Mutations in a nanobody directed at a Psychrosphaera helix-turn-helix regulator

The surface covered by the nanobody is a mostly helical face of a helix-turn-helix transcriptional regulator from Psychrosphaera, where hydrophobic side chains lie among charged and polar ones. Every structure and outcome described here is computed, and none rests on a binding measurement.

Target sequence, possibly a single domain of the protein: MMLLINPDHLSKREKEVYSHIIQGRSQKEIADKLYICIRTVKFHCGNIYQKLKVKNKIDLIKQINLMEQSDIKQIRIAESGPKFR

Starting nanobody: QVQLVETGGGLVQTGGSLRLSCKASGRISYLFNMGWFRQAPGKERDFVAKIFSASGRATYADSVKGRFTISRDNASNMVYLLMNNLKPEDTAVYYCAAKSIFTTSRSGLEAYSYWGQGTQVTVSS

Backbone model:
Amino acid sequence: MMLLINPDHLSKREKEVYSHIIQGRSQKEIADKLYICIRTVKFHCGNIYQKLKVKNKIDLIKQINLMEQSDIKQIRIAESGPKFR
Amino acid sequence: QVQLVETGGGLVQTGGSLRLSCKASGRISYLFNMGWFRQAPGKERDFVAKIFSASGRATYADSVKGRFTISRDNASNMVYLLMNNLKPEDTAVYYCAAKSIFTTSRSGLEAYSYWGQGTQVTVSS
Repeated sequence: MMLLINPDHLSKREKEVYSHIIQGRSQKEIADKLYICIRTVKFHCGNIYQKLKVKNKIDLIKQINLMEQSDIKQIRIAESGPKFR
Repeated sequence: QVQLVETGGGLVQTGGSLRLSCKASGRISYLFNMGWFRQAPGKERDFVAKIFSASGRATYADSVKGRFTISRDNASNMVYLLMNNLKPEDTAVYYCAAKSIFTTSRSGLEAYSYWGQGTQVTVSS
């Protein structure tokens, strides 16, 4: 569950790896772009998933999409009047 | 940490167009959803547009749908608001803002952690 997770908990390197994950890049592509080995990329991915309380890449992307849909609903509620609580 | 600077405001006649720019310091493209807000004299700050970091989807306030377009360029760390068919009621200070993609327990303006200084847009009759 990612509802209260602050992205500032990710290290600078983890934020770099995270950005490539979201762009759909493979672990090999990430390793090449960051000039590190695949084992190190796997280590960072594990830390990211643990800190964000998700199981894997598929779960991460699923949770982000759910959070975006929730944000869209909140915007619509605010626009329809003072029902935003 | 993250600094946001708006540019591109100015004076324009009714029916005119402007493009606002928001330059962000640091790398924000995939950790933050970006938005534009505006505040007219004597009024509260209102939502204008938002662009989501993961999907790239944009949402708009009803009052600007079809006239305004939000976009982002991750390579240059820029967010834009193209404003077409401007009306006098669009006159306001426009603010760029950043919201963590992980913030779901807050709503409205309180969800946005970083704000620019604002840029004035004035639409004359």

Residues are numbered sequentially along each chain, without an antibody numbering scheme. At the start, the binder's CDR1 lies along target residues K15 to Q23, CDR2 faces target E68, D71 and I72, and CDR3 reaches target P7, Y18 and D71. All mutations are in the binder, and each trial is built on and compared with the running best.

Trial 1 makes T59I in CDR2, where the threonine only grazes target I72 and I75. The mutation is predicted to boost binding and is carried forward. The new side chain rests against both target isoleucines, probably because its greater length and lack of a hydroxyl suit this hydrophobic patch. The gain comes despite a lost backbone hydrogen bond between binder A54 and target E68.

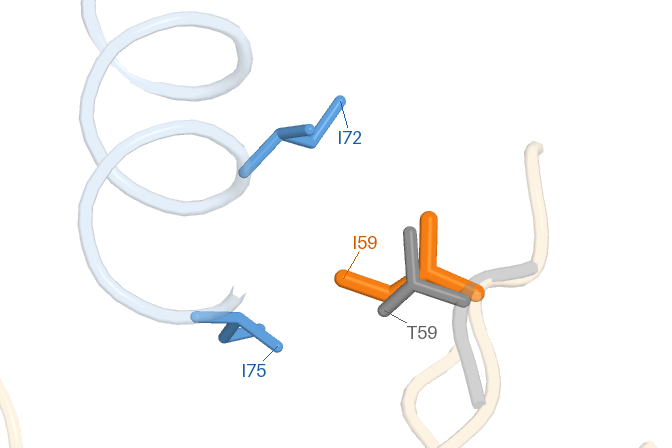
T59I beside target I72 and I75, with the old side chain in gray, the new one in orange and target residues in blue. Each close-up shows one of several predicted models, with close polar atoms joined by dashes; the text counts only contacts that most of the models share.

Trial 2 combines F52A in CDR2 with T104M in CDR3. F52 lies against target E68, D71 and I72, and T104 against target L3. Predicted affinity falls sharply, and the pair is discarded. The binder has no reliable modelled placement, so its new contacts are unknown. Removing a central aromatic ring is a plausible cause, although the methionine may contribute.

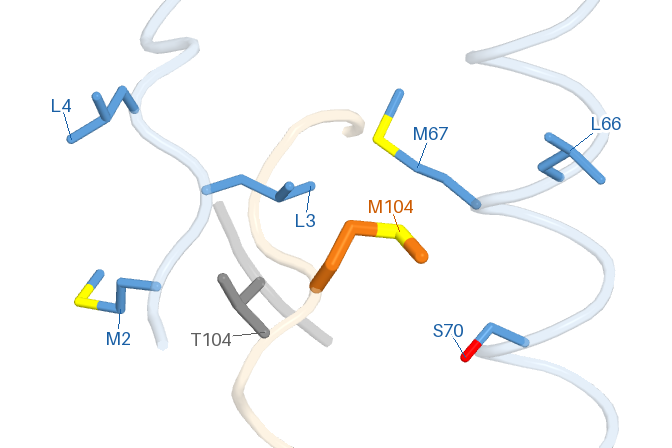
T104M with target M2, L3, L4, L66, M67 and S70.

Trial 3 pairs F52Y, at the ring touching target E68, D71 and I72, with M34T, at a CDR1 residue that has no stable target contact. Predicted binding is improved, and both mutations join the running best. Y52 keeps the ring's contacts and adds a hydrogen bond to target D71, while binder R27 gains a salt bridge to target E16. T34 remains out of contact. A hydroxyl meeting the aspartate is the likeliest explanation, but the two mutations are not separated.

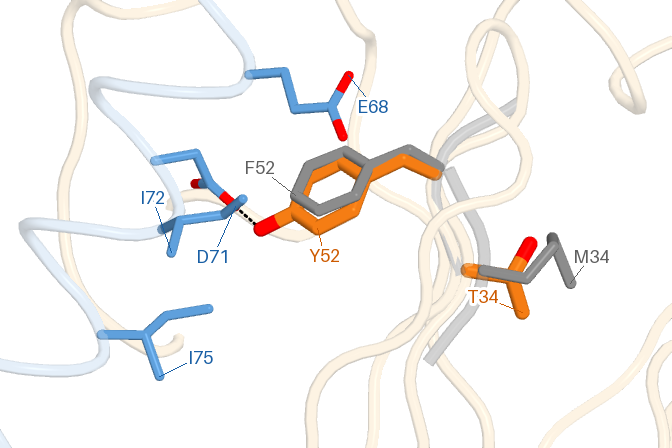
F52Y and M34T, shown with target E68, D71, I72 and I75.

Trial 4 introduces K99R in CDR3, where the lysine forms a salt bridge with target D71. The change is predicted to be harmful and is dropped. Arginine preserves that bridge, but the links from binder R27 to target E16 and from binder Y114 to target D8 disappear. The bulkier charged group may disturb neighbouring loops in this particular design.

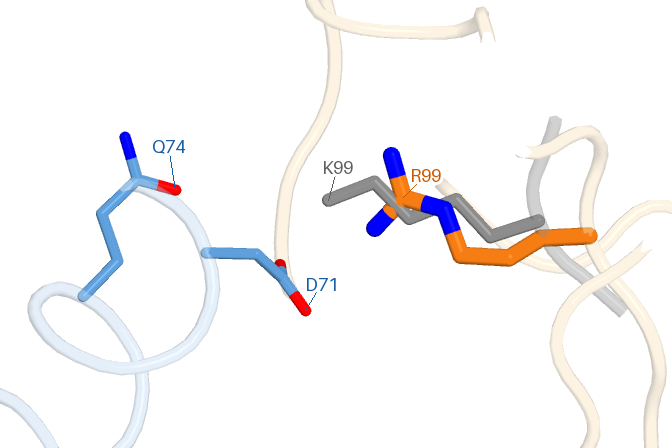
K99R near target D71 and Q74.

Trial 5 makes L31A in CDR1 and S53V in CDR2. L31 contacts target P7, K15 and Y18, whereas S53 has no consistent partner. Predicted affinity rises, and both mutations are retained. The binder settles into a new position, with A31 hydrogen bonding through the backbone to target S19 and touching S19 and Q23. V53 also meets target Q23, and binder A54 reaches target I22. Binder Y30 leaves target Y18 for K15 and E16, and the salt bridge from binder R27 is lost. A smaller residue at 31 may let CDR1 approach the helix while valine adds packing, though neither mutation can be credited alone.

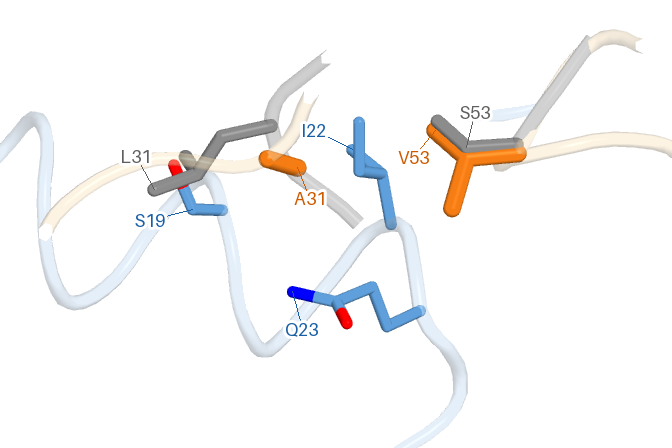
L31A and S53V with target S19, I22 and Q23, the old binder overlaid on the new pose.

Trial 6 tests A31R with Y112Q. A31 sits against target S19 and Q23, and Y112 in CDR3 makes no lasting contact. Together they are predicted to diminish binding greatly and are not kept. R31 forms a salt bridge with target D8, while Q112 finds no partner. The binder shifts, pulling its V53 and A54 away from target Q23 and I22. Arginine probably cannot fit where alanine did, and the new bridge does not appear to compensate.

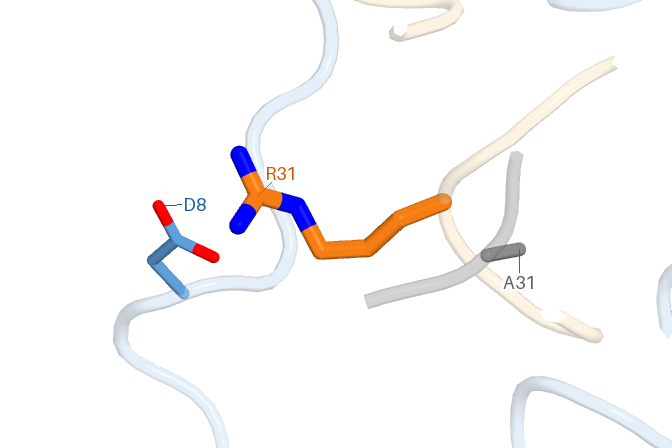
A31R with target D8, the old binder overlaid on the new pose.

In trial 7 the mutations are S29T, at a CDR1 serine that brushes target E16 and S19, and S105A, at a CDR3 serine with no steady contact. Predicted binding is essentially unchanged, so the running best stands. T29 leans on target E16, and A105 stays clear of the target. Binder R27 comes near the similarly charged target K12, which may offset any small gain in packing.

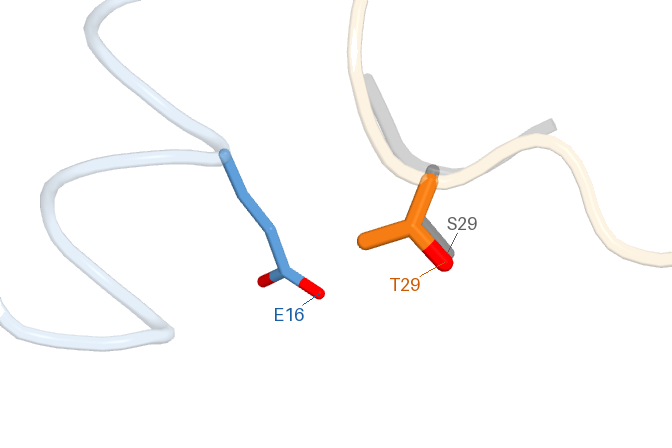
S29T next to target E16.

Trial 8 joins Y30W in CDR1 to S107I in CDR3. Y30 lies over target K15 and E16, and S107 has no regular partner. Predicted binding is greatly reduced, and the pair is rejected. In the shifted complex, W30 occupies target S19 and Q23, and binder A31 loses its hold on both. I107 only skims target Q74. The larger ring seems to displace its neighbour, and a new backbone hydrogen bond between binder D62 and target E79 does not make up the loss.

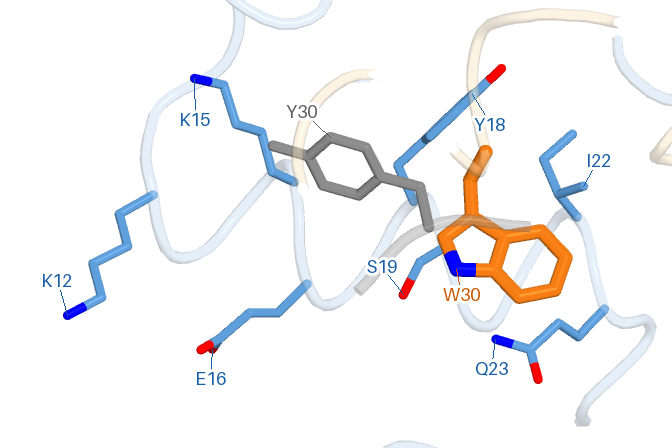
Y30W with target K15, E16, S19, Q23 and nearby residues.

Trial 9 applies Y52F and V53S, which both restore starting residues. Y52 contacts target E68, D71 and I72 and hydrogen bonds to D71, while V53 touches target Q23. The combination is predicted to be very harmful and is set aside. F52 retains the ring contacts without the hydrogen bond, and S53 just reaches target I22. The binder moves, and its A31 separates from target S19. The hydroxyl and the valine may both help fix the binder's position, but their shares are unresolved.

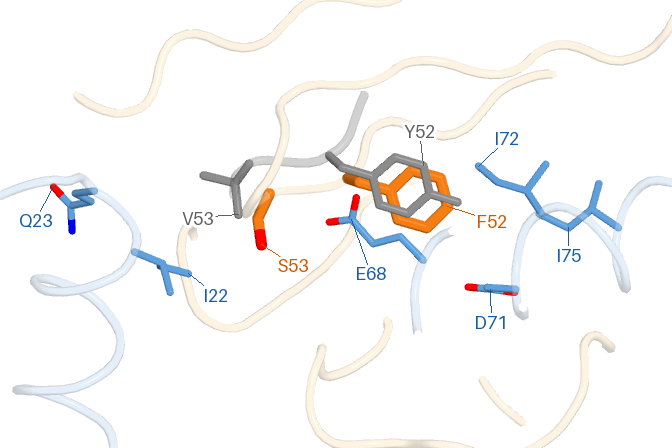
Y52F and V53S with target I22, Q23, E68, D71, I72 and I75.

Trial 10 makes T104S and R106K in CDR3. T104 has only glancing contact with target N6 and D8, as does R106 with target D71 and Q74. The pair is predicted to be harmless but brings no gain and is not adopted. S104 still grazes target D8, K106 has no stable contact, and binder I101 loses target S19. Both positions seem peripheral enough to tolerate conservative changes.

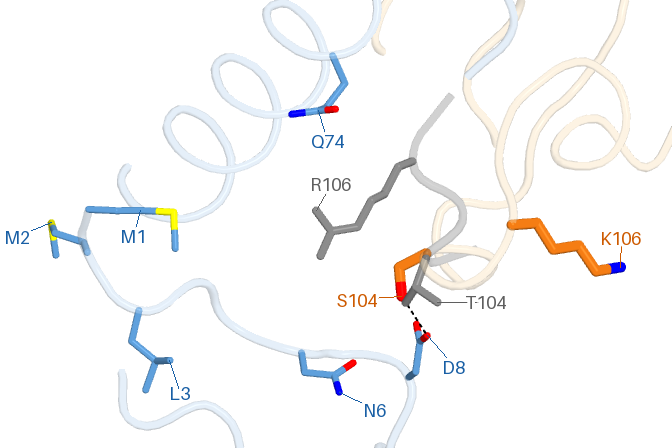
T104S and R106K with target N6, D8, Q74 and nearby residues.

Trial 11 combines K99R, at the salt bridge to target D71, with T104S, at the light contact with target N6 and D8. Predicted affinity stays about level, and the running best is retained. R99 keeps the bridge, S104 hydrogen bonds to target D8, and binder I101 again loses target S19. The contrast with trial 4 suggests that the cost of arginine depends on context, whether the added serine or the mutations adopted since then.

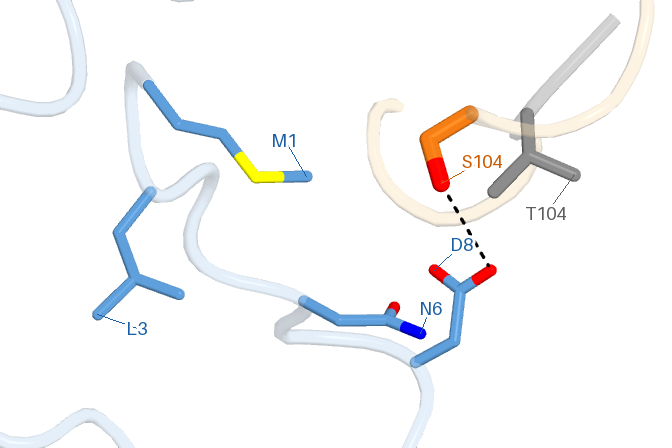
T104S with target M1, L3, N6 and D8.

Trial 12 tests Y30F with I59T. Y30 contacts target K15 and E16, and I59 covers target I72 and I75. Predicted affinity falls, and neither mutation is kept. F30 touches only K15 and T59 only I72. Binder A31 also loses target Q23, and binder S55 loses its backbone hydrogen bond to target E68. Poorer coverage of the hydrophobic patch agrees with trial 1, although removal of the tyrosine hydroxyl may matter too.

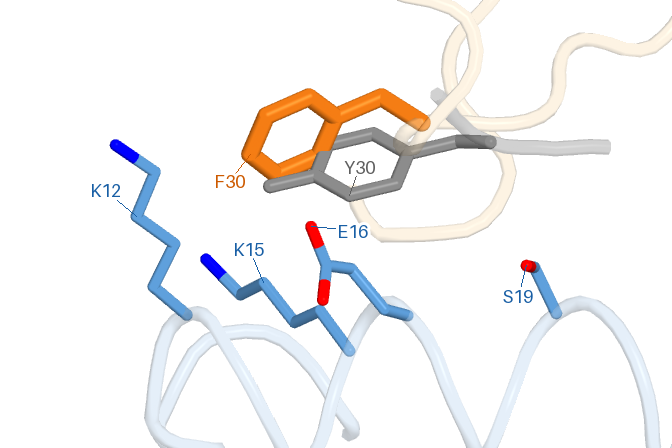
Y30F with target K12, K15, E16 and S19.

Trial 13 makes F102H alone, at a CDR3 ring nestled against target P7, K15 and Y18. It is predicted to diminish binding severely and is discarded. H102 touches target I5, P7 and Y18, with hydrogen bonds to Y18 and the I5 backbone. However, the binder shifts and its A31 comes away from target S19. The polar ring apparently favors an arrangement that fits the rest of the interface less well.

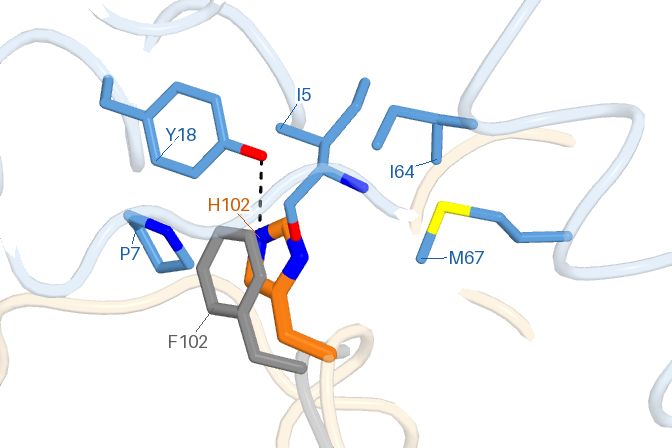
F102H with target I5, P7, Y18, I64 and M67, the old binder overlaid on the new pose.

Trial 14 replaces the same ring, again in contact with target P7, K15 and Y18, through F102W. Predicted binding is much reduced, and phenylalanine stays. W102 keeps target P7 but turns toward target L52, L60, I64 and M67. As the binder moves, its Y30 loses target K15 and E16, and its A31 loses the hydrogen bond to target S19. Together with histidine, this suggests that both size and polarity matter at 102.

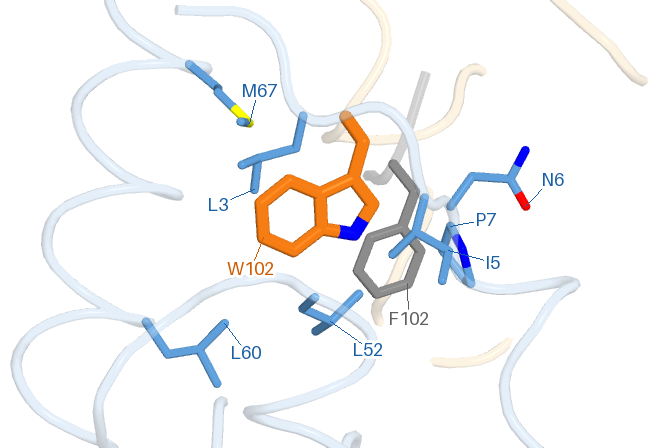
F102W with target P7, L52, L60, M67 and nearby residues, the old binder overlaid on the new pose.

Trial 15 pairs Y52F with S55G in CDR2. Y52 lies along target E68, D71 and I72 with a hydrogen bond to D71, and S55 bonds to target E68 through both backbone and side chain. Predicted affinity falls steeply, and the pair is dropped. F52 contacts only E68 and I72, G55 grazes target I22, and binder A31 loses target S19. CDR2 probably suffers from losing its hydrogen bonds to these acidic residues, and glycine may also loosen the loop.

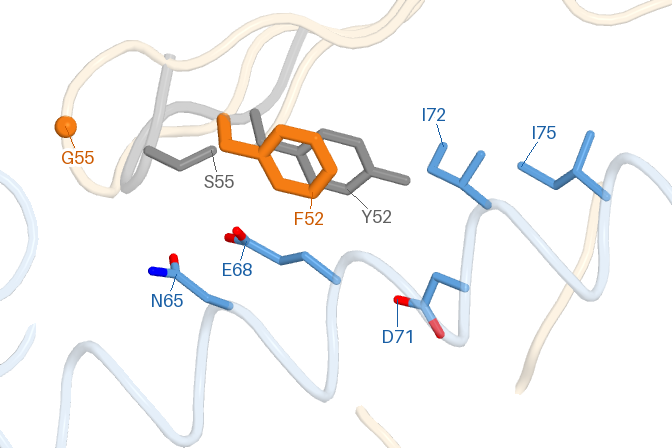
Y52F and S55G with target N65, E68, D71, I72 and I75.

Trial 16 makes Y52H, at the tyrosine that spans target E68, D71 and I72 and hydrogen bonds to D71. This single mutation is predicted to be highly harmful and is not carried forward. No dependable arrangement of the complex emerges. Histidine may be too short and polar to provide either the tyrosine's packing or its reach to the aspartate.

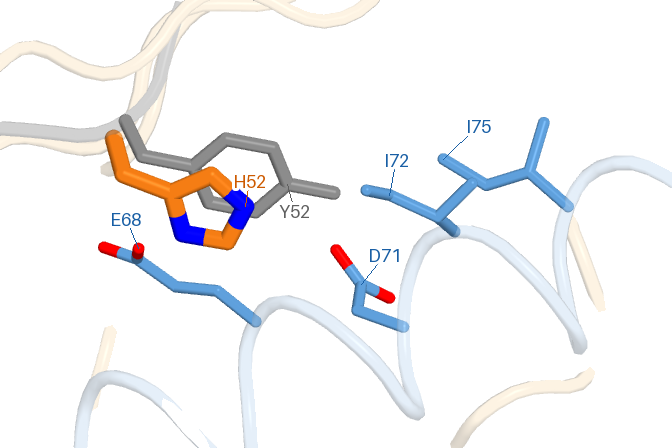
Y52H with target E68, D71, I72 and I75.

Trial 17 combines Y52F and K99R, changing residues that engage target D71 by a hydrogen bond and a salt bridge, respectively. Predicted binding is reduced, leaving the running best in place. F52 still lies against target E68, D71 and I72, but it cannot form the hydrogen bond, and R99 has no steady contact. Weaker polar pairing with the aspartate is the likely cause.

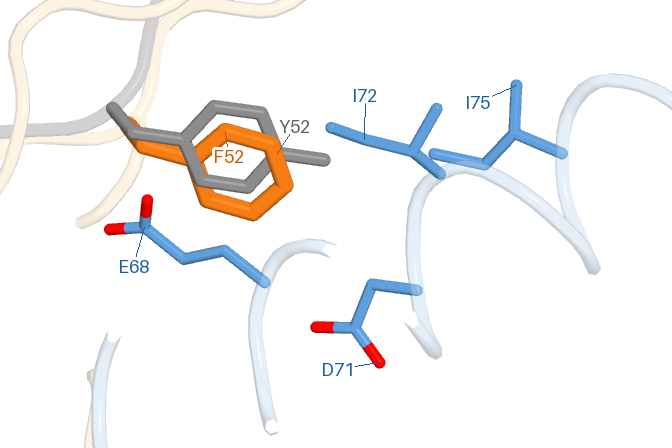
Y52F with target E68, D71, I72 and I75.

Trial 18 introduces S107L at a CDR3 serine with no persistent target contact. Predicted binding is about unchanged, and the mutation is not adopted. L107 reaches target Q74, while binder A31 loses its packing against target S19. The extra contact at the interface edge seems to bring no net benefit.

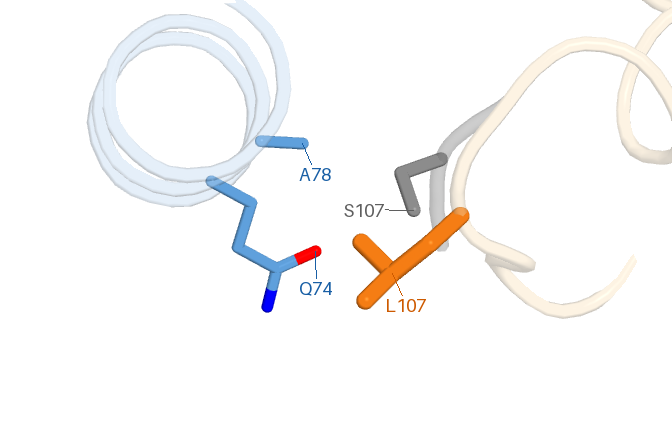
S107L near target Q74 and A78.

The best design overall is that of trial 5, which carries L31A, M34T, F52Y, S53V and T59I. Its predicted affinity is far above that of the start, and its interface is modelled with confidence.

Final nanobody: QVQLVETGGGLVQTGGSLRLSCKASGRISYAFNTGWFRQAPGKERDFVAKIYVASGRAIYADSVKGRFTISRDNASNMVYLLMNNLKPEDTAVYYCAAKSIFTTSRSGLEAYSYWGQGTQVTVSS

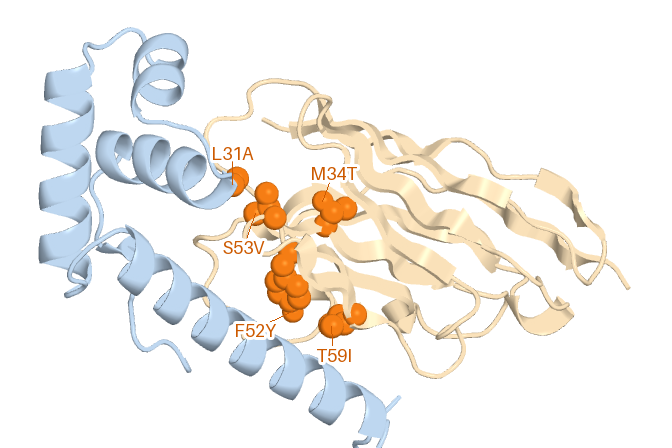
The whole final complex, with the target in pale blue, the binder in pale orange and side chains that differ from the start as orange spheres.

The predictions favor a binder that surrounds the target's acidic E68 and D71 with polar partners. Binder Y52 supplies a ring and a hydroxyl for D71, binder K50 and K99 form salt bridges to D71, and binder S55 and R57 engage E68. Next to them, the target's I72 and I75 suit hydrophobic residues, provided by binder I59 and framework F47. Along the target helix from K15 to Q23, the favored binder has tyrosine at 30, a small residue at 31 and valine at 53, supported by A54 and I101. Phenylalanine at binder position 102 fits best of the rings tried against target P7, K15 and Y18.

The predictions argue against histidine at binder position 52 and histidine or tryptophan at 102. With less certainty, because these changes came in pairs, they also disfavor bulkier residues at 30 or 31 and removal of the hydroxyls at 52 and 55. Arginine at 99 shows no advantage, and the changes tried at 29 and from 104 to 107 yield no gain. New contacts are not expected to help when they pull CDR1 out of its fit against target S19.